# Reading a nanobody's interface with MoeB

The target is the molybdopterin biosynthesis protein MoeB from Alienimonas, possibly just one domain of it. The site spans helices and loops, mixing charged side chains with glycines and hydrophobic residues.

Target sequence: MTPALVLLALVPMPAPPAADTPTPRGHTTAEPAQIAVWVNAGTATLVDVRETDEWEDGHLRAATLVPLSELGAKTNDPAWVADLKRRVPTDRPVYTHCKSGGRCVMAAEPLRELGYDVRPMKEGYVDLLAAGYERDEN

The binder is a 118-residue nanobody, with three binding loops (CDR1 to CDR3) on a framework.

Starting sequence: QVQLQESGGGLVQAGGSLRLSCAGSGRTSSIYIMAWFRQAPGKEREFVSSIRWSDGIPVYRDSVKGRFTIARDNAANAVYLQMNSLKPEDTAVYYCAADLDDDPEVYWGQGTQVTVSS

Predicted starting complex, target first:
């Protein structure tokens, strides 16, 4: 008497496309709700490029802080780079956000020099809250 | 809409100085950050320096820190880049950029050529 074998279907994790289709100004065309799915699945990383004072006033739970000021100043410091790569894996796309969409484009060049697949979002912090992203209460 | 106009580029010998200016017009009340980028022939555009409009906190690329100084004049809606101890590696087209707090678009100037001869 063979017990019924329950076959667990392999459901592929939702993942961003291999190539971004950015606007002419450099922003990804991916929708914020879809980006949230990829970030929650661990197939993309969300990076906040605002400064520490803005982060302390309020930030998204799903985001990792990498201030534009540190990207401008510290990419030649091997210890800083090693720490960044521990916090922000290089094997998946990085979606950057800021207050209003400009700084995340400015941050793309130094991050790409470090080997990241950077996809700047036009939506800022307040836009992402309105789109259903959760604020970190801690 | 913000329009940006750079000036002050030119030819200078290594070790010399130049001062770049960028004047903003249009919806300048929404400016959050002004920045300088540069692009050498055959290279990607790279960050040089930025200044936060509200409090004047500057950021510099490591290779220019101590040689370049960014400054703002909020009343003139202008940003400046004082470039000292220039090196041939600083040769590039320098672009002014503005980040607004209510518009995702980055606004760019037309660029000004800086050439440093050895």
């Amino acid at each position: 008497m063979t017990p019924a074998l329950v076959l667990l279907a392999l459901v592929p994790m939702p993942a961003p496309p291999a190539a971004d289709t950015p606007t002419p100004r450099g922003h990804t065309t991916a929708e914020p709700a879809q980006i949230a799915v990829w970030v929650n699945a661990g197939t993309a990383t969300l990076v906040d490029v605002r400064e520490t004072d803005e982060w302390e006033d309020g930030h998204l739970r799903a985001a990792t802080l990498v201030p534009l000021s540190e990207l401008g100043a510290k990419t030649n410091d091997p210890a800083w780079v090693a720490d960044l790569k521990r916090r922000v894996p290089t094997d998946r796309p990085v979606y950057t956000h800021c207050k209003s969409g400009g700084r995340c484009v400015m941050a793309a060049e130094p991050l790409r020099e470090l080997g990241y697949d950077v996809r700047p979002m036009k939506e800022g912090y307040v836009d992402l809250l309105a789109a259903g992203y959760e604020r970190d209460e801690n | 809409q913000v329009q940006l106009q750079e000036s002050g580029g030119g030819l200078v010998q290594a070790g010399g100085s130049l001062r770049l200016s960028c004047a903003g017009s249009g919806r300048t009340s929404s400016i959050y950050i002004m920045a300088w980028f540069r692009q050498a022939p055959g290279k990607e555009r790279e960050f040089v320096s930025s200044i936060r409009w509200s409090d004047g906190i500057p950021v510099y690329r490591d290779s220019v820190k101590g040689r370049f100084t960014i400054a703002r004049d909020n009343a003139a809606n202008a940003v400046y880049l004082q470039m000292n101890s220039l090196k041939p590696e600083d040769t590039a087209v320098y672009y002014c950029a503005a980040d607004l707090d209510d518009d995702p678009e980055v606004y760019w100037g037309q660029g000004t050529q800086v050439t440093v001869s050895s």

All structures and outcomes here are computational predictions, a model's best guesses rather than measured results. Numbering runs sequentially along each chain, without an antibody scheme. Each candidate changes binder residues in the current lead, initially the starting design, and is compared with it.

## Asp103 to proline

The binder's Asp103, in CDR3, only grazes target Ser100. What happens with proline in its place?

The candidate ranks far worse, and the model cannot place it confidently. So little contact cannot explain this, but proline may restrict the loop's backbone unfavorably.

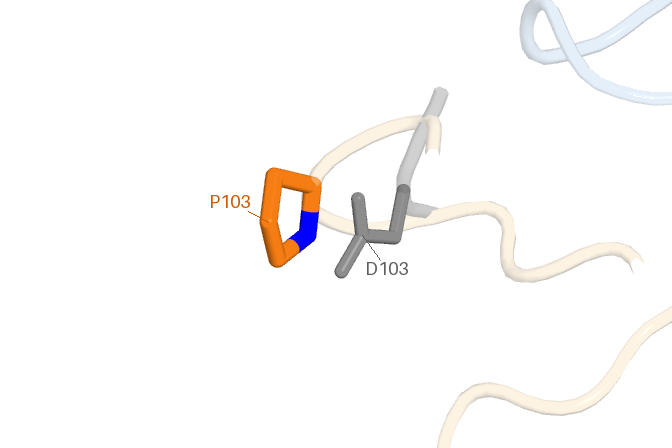
Proline in place of binder Asp103, with the old side chain gray and the new one orange; target residues, blue in these close-ups, are too distant to appear here. The close-ups each come from a single predicted structure, whose polar contacts are dashed; the description keeps to bonds found in a majority of the models.

## Val59 to isoleucine

Val59 in CDR2 rests against target Ser69 and Gly72. How does the larger isoleucine fare in its place?

The ranking is about the same, so valine stays. Isoleucine touches target Leu68 and Ser69, and binder Asp99 gains a hydrogen bond to target Ser100. Either branched hydrophobic side chain seems to fit.

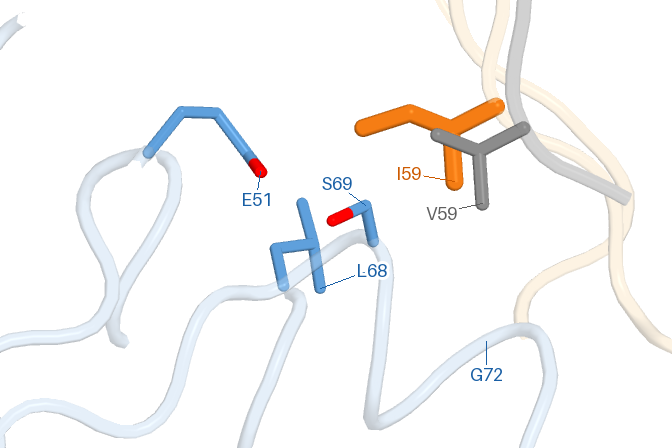
Isoleucine in place of binder Val59, near target Leu68, Ser69 and Gly72.

## Glu105 to aspartate

Glu105 in CDR3 lies against target Arg25 and forms a salt bridge with it. What does aspartate, one carbon shorter, do in its place?

Predicted affinity rises, and this becomes the current lead. Aspartate keeps both interactions, while binder Asp99 gains contact with target Met106. The shorter acid may hold the same charge pair with less flexibility.

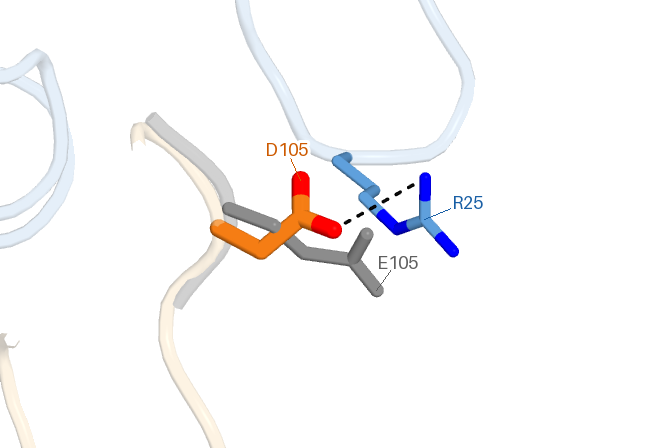
Aspartate in place of binder Glu105, beside target Arg25.

## Tyr32 to histidine, Arg52 to methionine, Asp103 to glycine

Tyr32 in CDR1 hydrogen-bonds to target Glu54 and leans on target Arg103. Arg52 in CDR2 pairs with target Asp53, and binder Asp103 skims target Ser100 and Gly102. What follows from histidine, methionine and glycine in their respective places?

The candidate is expected to be a much weaker binder, with no reliable pose. Methionine cannot form arginine's salt bridge, though any of the changes could be responsible.

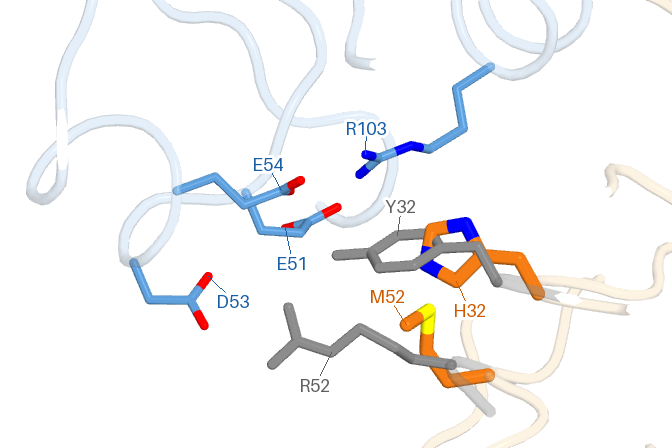
Histidine and methionine in place of binder Tyr32 and Arg52, near target Asp53, Glu54 and Arg103.

## Ile33 to proline, Asp101 to glycine, Asp102 to methionine

Ile33 in CDR1 contacts target Arg103. In CDR3, Asp101 meets target Lys99 and Asp102 brushes target Ser100. How do proline, glycine and methionine, respectively, perform here?

By the model, binding is far less likely, and the placement is uncertain. Altered backbone flexibility and the loss of two acids near a basic patch are both plausible causes.

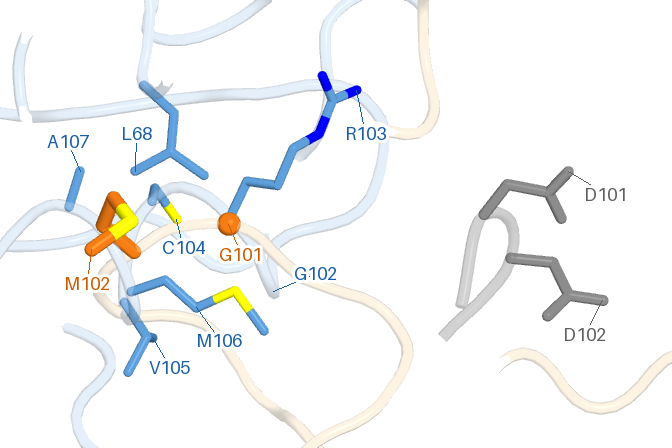
Glycine and methionine in place of binder Asp101 and Asp102, overlaid on the earlier pose with target Gly102, Arg103 and Met106.

## Asp105 to tryptophan

Binder Asp105 forms the salt bridge to target Arg25. What about tryptophan in its place?

Predicted affinity falls, and no dependable pose emerges. An aromatic ring can stack on arginine, but here it apparently does not substitute for a compact acid.

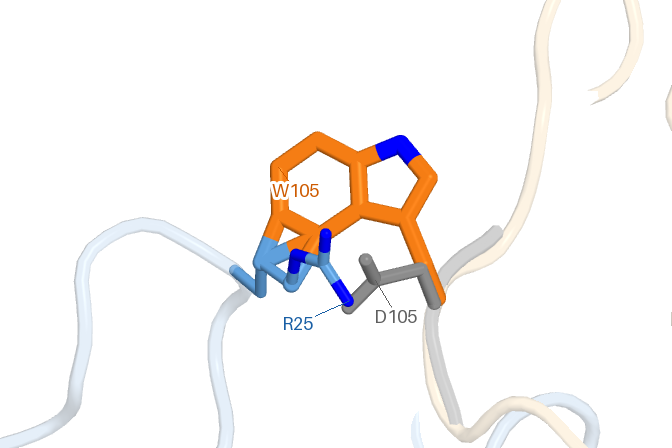
Tryptophan in place of binder Asp105, beside target Arg25.

## Asp101 to isoleucine, Asp105 to threonine

These CDR3 acids meet target Lys99 and Arg25, respectively. What is the effect of isoleucine in place of Asp101 and threonine in place of Asp105?

The pair ranks far worse, leaving the binding geometry unresolved. Both basic target residues lose an acidic neighbor, which probably matters, although the two effects cannot be separated.

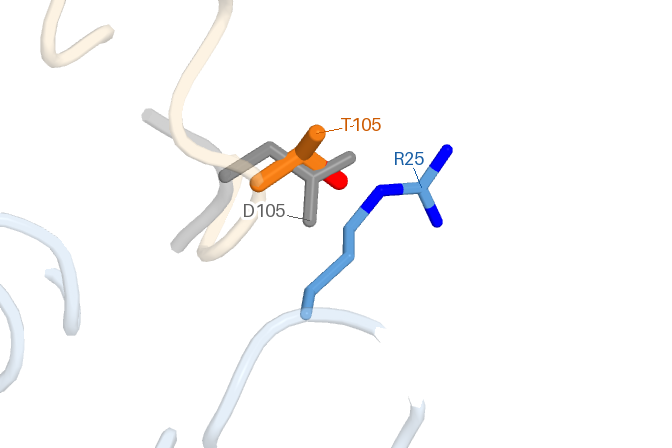
Threonine in place of binder Asp105, beside target Arg25.

## Asp99 to asparagine

Asp99 in CDR3 touches target Gly102 and Met106, and engages target Arg103 through a salt bridge and a hydrogen bond to its backbone. How does neutral asparagine compare in its place?

This is expected to be a weaker binder. Asparagine hydrogen-bonds to target Ser100 and the backbone of Gly102, but the salt bridge disappears. Binder Tyr32 gains contacts with target Lys99 and Arg103, while binder Asp101 leaves Lys99. That rearrangement may contribute to the cost.

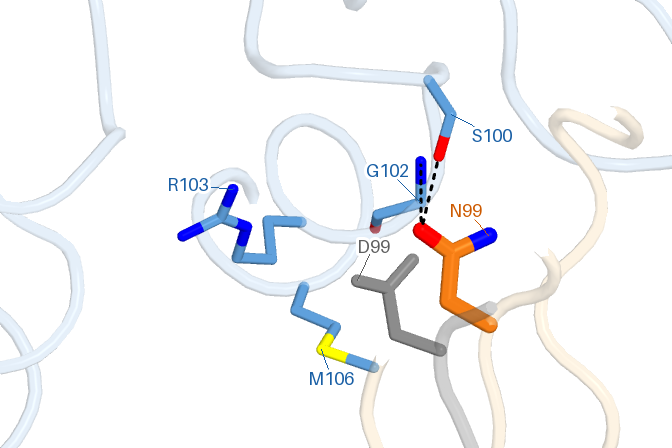
Asparagine in place of binder Asp99, among target Ser100, Gly102, Arg103 and Met106.

## Asp99 to serine

What about the smaller serine in place of Asp99, the same partner of target Gly102, Arg103 and Met106?

Predicted affinity is essentially unchanged, and aspartate is retained. Serine keeps only the contact with target Gly102. The salt bridge therefore seems dispensable in this pose, and lost charge alone cannot explain asparagine's result.

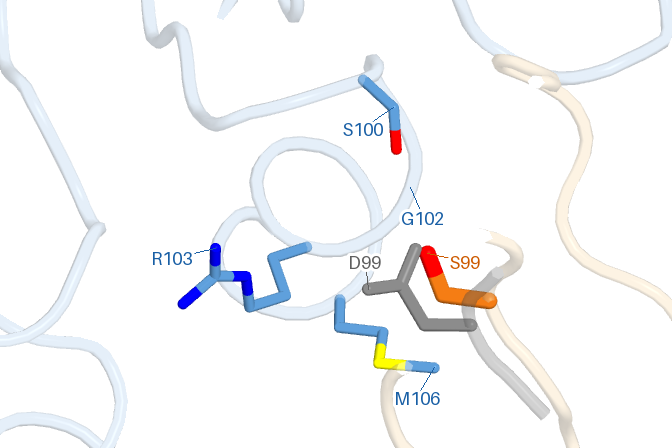
Serine in place of binder Asp99, among target Ser100, Gly102, Arg103 and Met106.

## Asp99 to glutamate, Val106 to leucine

Binder Asp99 pairs with target Arg103, while Val106 in CDR3 sits against target Gly102, Val105 and Met106. What comes of lengthening both, with glutamate in place of Asp99 and leucine in place of Val106?

The candidate ranks worse. Glutamate keeps the salt bridge and adds hydrogen bonds to target Ser100 and Gly102, but both new residues miss target Met106. Binder Asp101 also loses target Lys99, and binder Phe47 trades target Gly72 for Met106. The longer side chains may fit awkwardly in this setting.

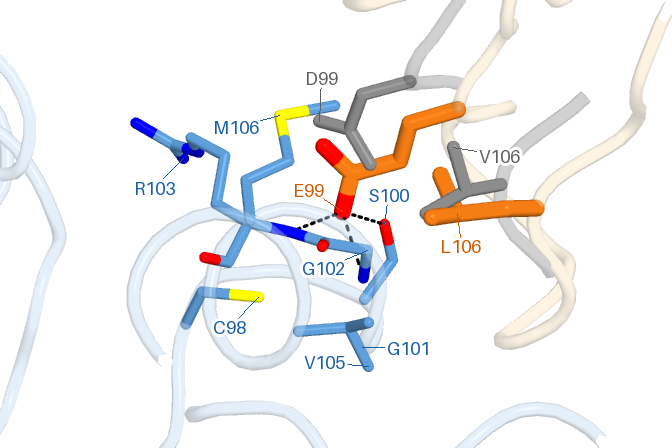
Glutamate and leucine in place of binder Asp99 and Val106, near target Ser100, Gly102, Arg103, Val105 and Met106.

## Arg52 to serine, Asp99 to serine, Asp105 to glycine

These binder residues form salt bridges with target Asp53, Arg103 and Arg25, respectively. How does the design respond to serine in place of Arg52 and Asp99, and glycine in place of Asp105?

Predicted affinity falls sharply, with no trustworthy pose. Serine at 99 is tolerated alone, so suspicion falls on the other changes or on removing these charge pairs together.

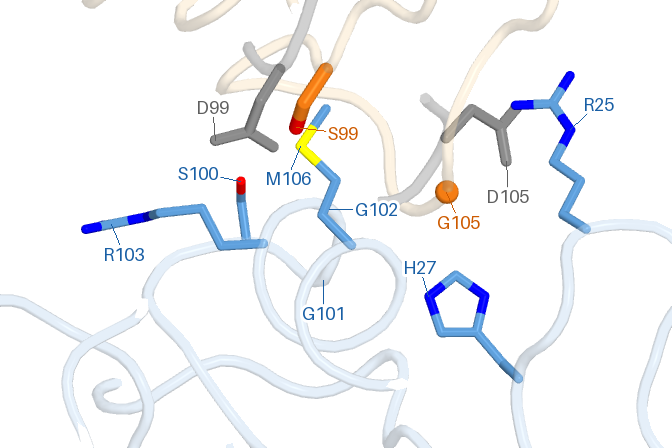
Serine and glycine in place of binder Asp99 and Asp105, near target Arg25, Gly102 and Arg103.

## Ile33 to alanine, Val106 to leucine

Binder Ile33 touches target Arg103, and binder Val106 touches target Gly102, Val105 and Met106. What results from alanine in place of Ile33 and leucine in place of Val106?

The model finds binding less likely and settles on no clear pose. Alanine may leave a gap beside target Arg103 that nothing in this candidate fills.

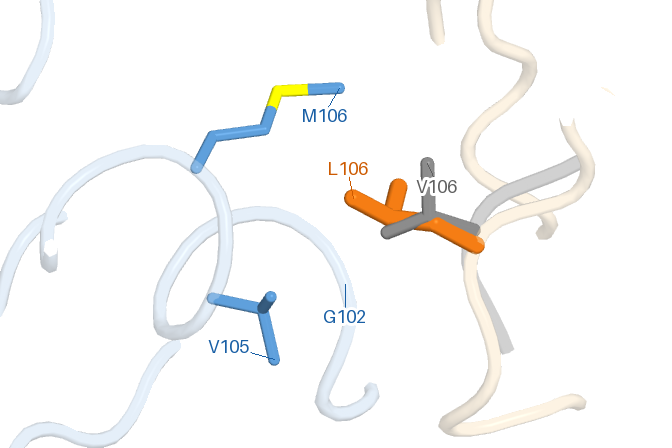
Leucine in place of binder Val106, against target Gly102, Val105 and Met106.

## Asp101 to serine, Val106 to leucine

Binder Asp101 meets target Lys99, and binder Val106 covers the patch around target Met106. How does serine in place of Asp101 combine with leucine in place of Val106?

A weaker binder is expected. Serine only grazes target Ser100, while leucine contacts target Gly102 and Met106 but not Val105. Binder Asp99 also trades target Met106 for a hydrogen bond to Ser100. Losing the acid beside target Lys99 may contribute.

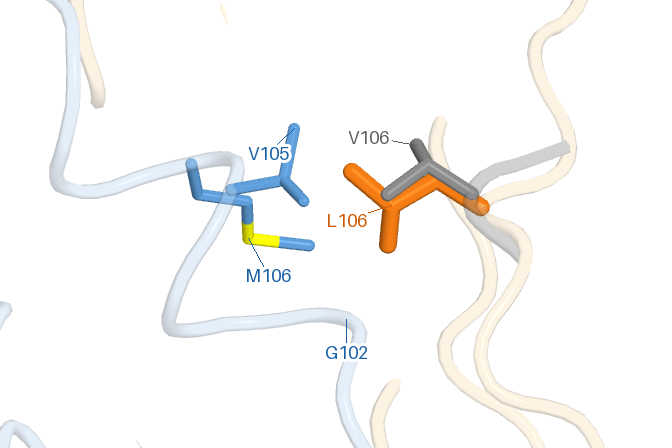
Leucine in place of binder Val106, with target Gly102, Val105 and Met106.

## Ile33 to leucine, Asp102 to valine, Pro104 to leucine

Binder Ile33 contacts target Arg103, and binder Asp102 skims target Ser100. Pro104 in CDR3 touches target Lys122 and hydrogen-bonds through its backbone to target His27. What do leucine, valine and leucine do in their respective places?

The ranking is far worse, and the pose is uncertain. CDR3 loses both a charge and a rigid residue, so its shape may suffer, but no single change can be blamed.

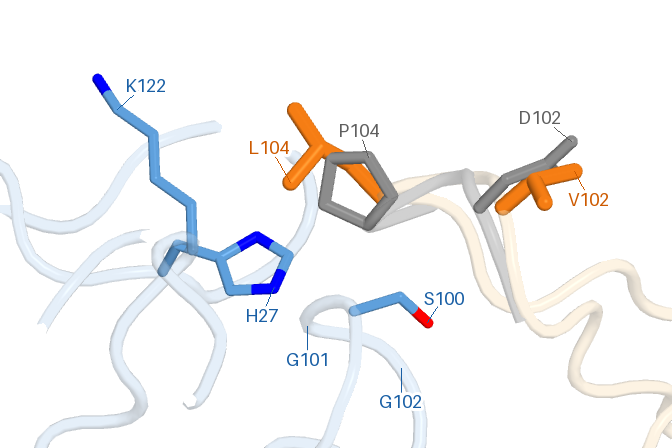
Leucine and valine in place of binder Pro104 and Asp102, near target His27, Ser100 and Lys122.

## Pro104 to glutamine

What happens with glutamine alone in place of binder Pro104, the neighbor of target His27 and Lys122?

Binding becomes much less likely by the model, which offers no firm placement. Glutamine can still make backbone hydrogen bonds, so proline's value probably lies in shaping the loop.

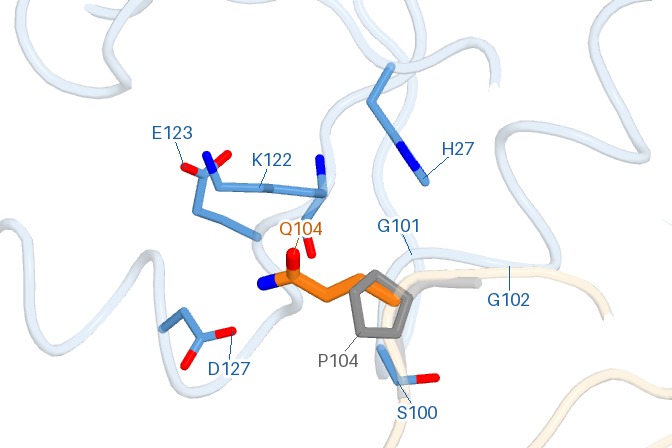
Glutamine in place of binder Pro104, overlaid on the earlier pose near target His27 and Lys122.

## Tyr32 to phenylalanine, Ile33 to proline, Asp103 to glycine

Binder Tyr32 hydrogen-bonds to target Glu54 and, like Ile33, touches target Arg103. Binder Asp103 brushes target Ser100 and Gly102. How do phenylalanine, proline and glycine fare in their respective places?

Predicted affinity falls steeply, and the complex cannot be modelled confidently. Phenylalanine lacks tyrosine's hydrogen-bonding hydroxyl, and the other changes may distort their loops. Their shares remain unknown.

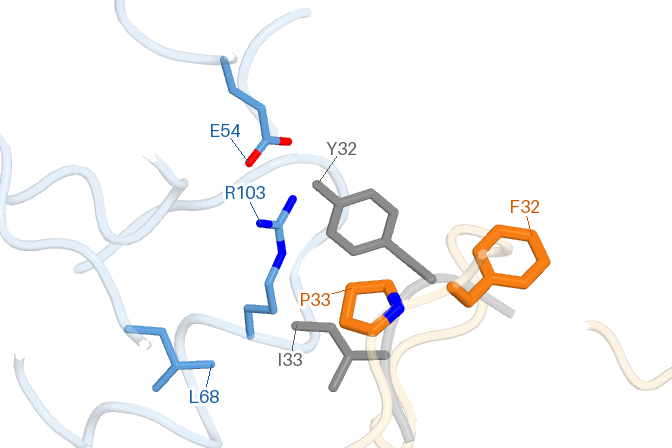
Proline and phenylalanine in place of binder Ile33 and Tyr32, near target Glu54, Leu68 and Arg103.

## Ile33 to alanine, Asp99 to glutamate, Val106 to leucine

Binder Ile33 and Asp99 both meet target Arg103, and binder Val106 lies on target Gly102, Val105 and Met106. What do alanine, glutamate and leucine do together in their respective places?

The candidate ranks far better and becomes the current lead. The pose shifts, and alanine makes no steady contact. Glutamate touches target Lys99, hydrogen-bonds to Ser100 and pairs with Arg103, while leucine rests on target Gly102 and Met106. Binder Tyr32 moves from target Arg103 to Lys99, and framework Phe37 gains target Leu68.

Leucine with either change alone ranks worse, so the benefit appears to depend on the combination. Perhaps alanine makes room for the longer glutamate.

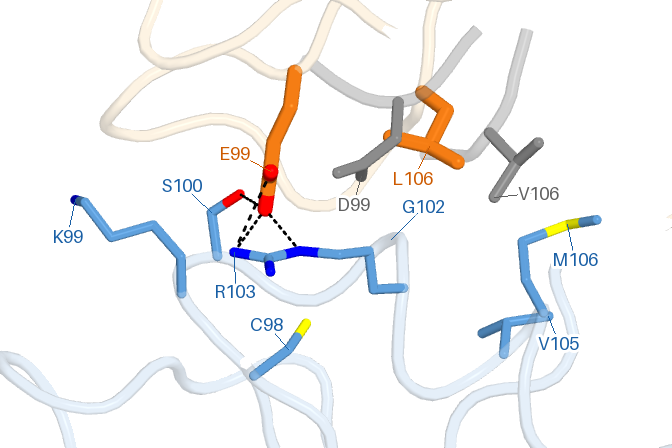
Glutamate and leucine in place of binder Asp99 and Val106, among target Lys99, Ser100, Gly102, Arg103 and Met106.

## Asp55 to asparagine, Pro58 to alanine

Neither of these CDR2 residues touches the target steadily. What is the effect of asparagine in place of Asp55 and alanine in place of Pro58?

A stronger binder is expected, and both changes are kept. Neither new residue makes steady contact, but binder Arg52 trades a salt bridge with target Asp57 for bridges with Asp53 and Glu54. Less negative charge near this acidic patch, or a more adaptable loop, may help it reposition.

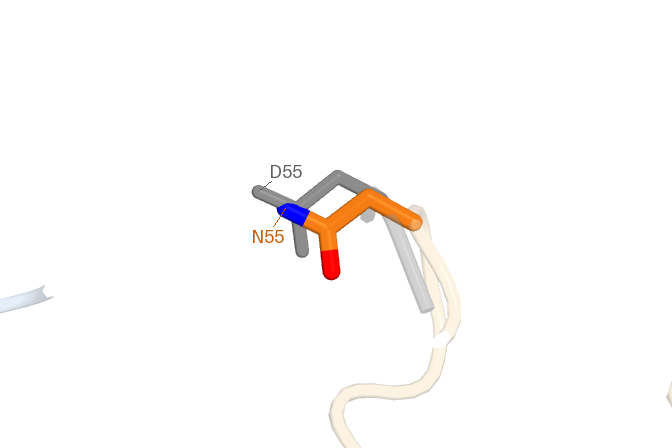
Asparagine in place of binder Asp55, with no target residue near enough to draw.

## What this target wants from a binder

That last candidate is the best overall, ranking far above the start with a confidently predicted interface. It carries Ala33, Asn55, Ala58, Glu99, Asp105 and Leu106.

Final sequence: QVQLQESGGGLVQAGGSLRLSCAGSGRTSSIYAMAWFRQAPGKEREFVSSIRWSNGIAVYRDSVKGRFTIARDNAANAVYLQMNSLKPEDTAVYYCAAELDDDPDLYWGQGTQVTVSS

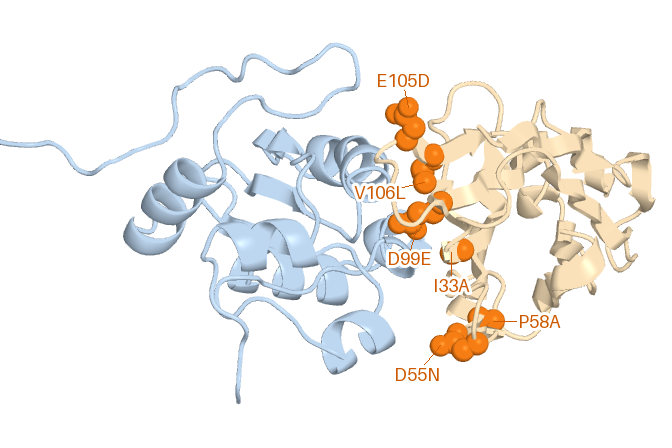
The final complex, with the target pale blue, the binder pale orange and the side chains that differ from the start as orange spheres.

The predictions favor an acidic CDR3 facing the target's basic residues: binder Glu99 with Arg103, Asp101 with Lys99, and a short acid at 105 with Arg25. They favor proline at binder position 104, whose backbone now hydrogen-bonds to target Gly102. Glutamate at 99 and leucine at 106 are favored in company with a small residue at 33.

At the target's acidic patch, the preferred design uses binder Arg52 against Asp53 and Glu54, and Tyr32 as a hydrogen-bond partner for Glu54, though neither is tested alone. Binder Leu106 and framework Phe37, Phe47 and Trp108 supply hydrophobic cover for the target's Leu68 and Met106 region.

The predictions argue against proline at binder position 103, replacing Pro104, asparagine at 99 and tryptophan at 105. Stripping several charged partners at once also fares poorly. Changes are best judged in context, since those that rank worse in pairs can rank far better together.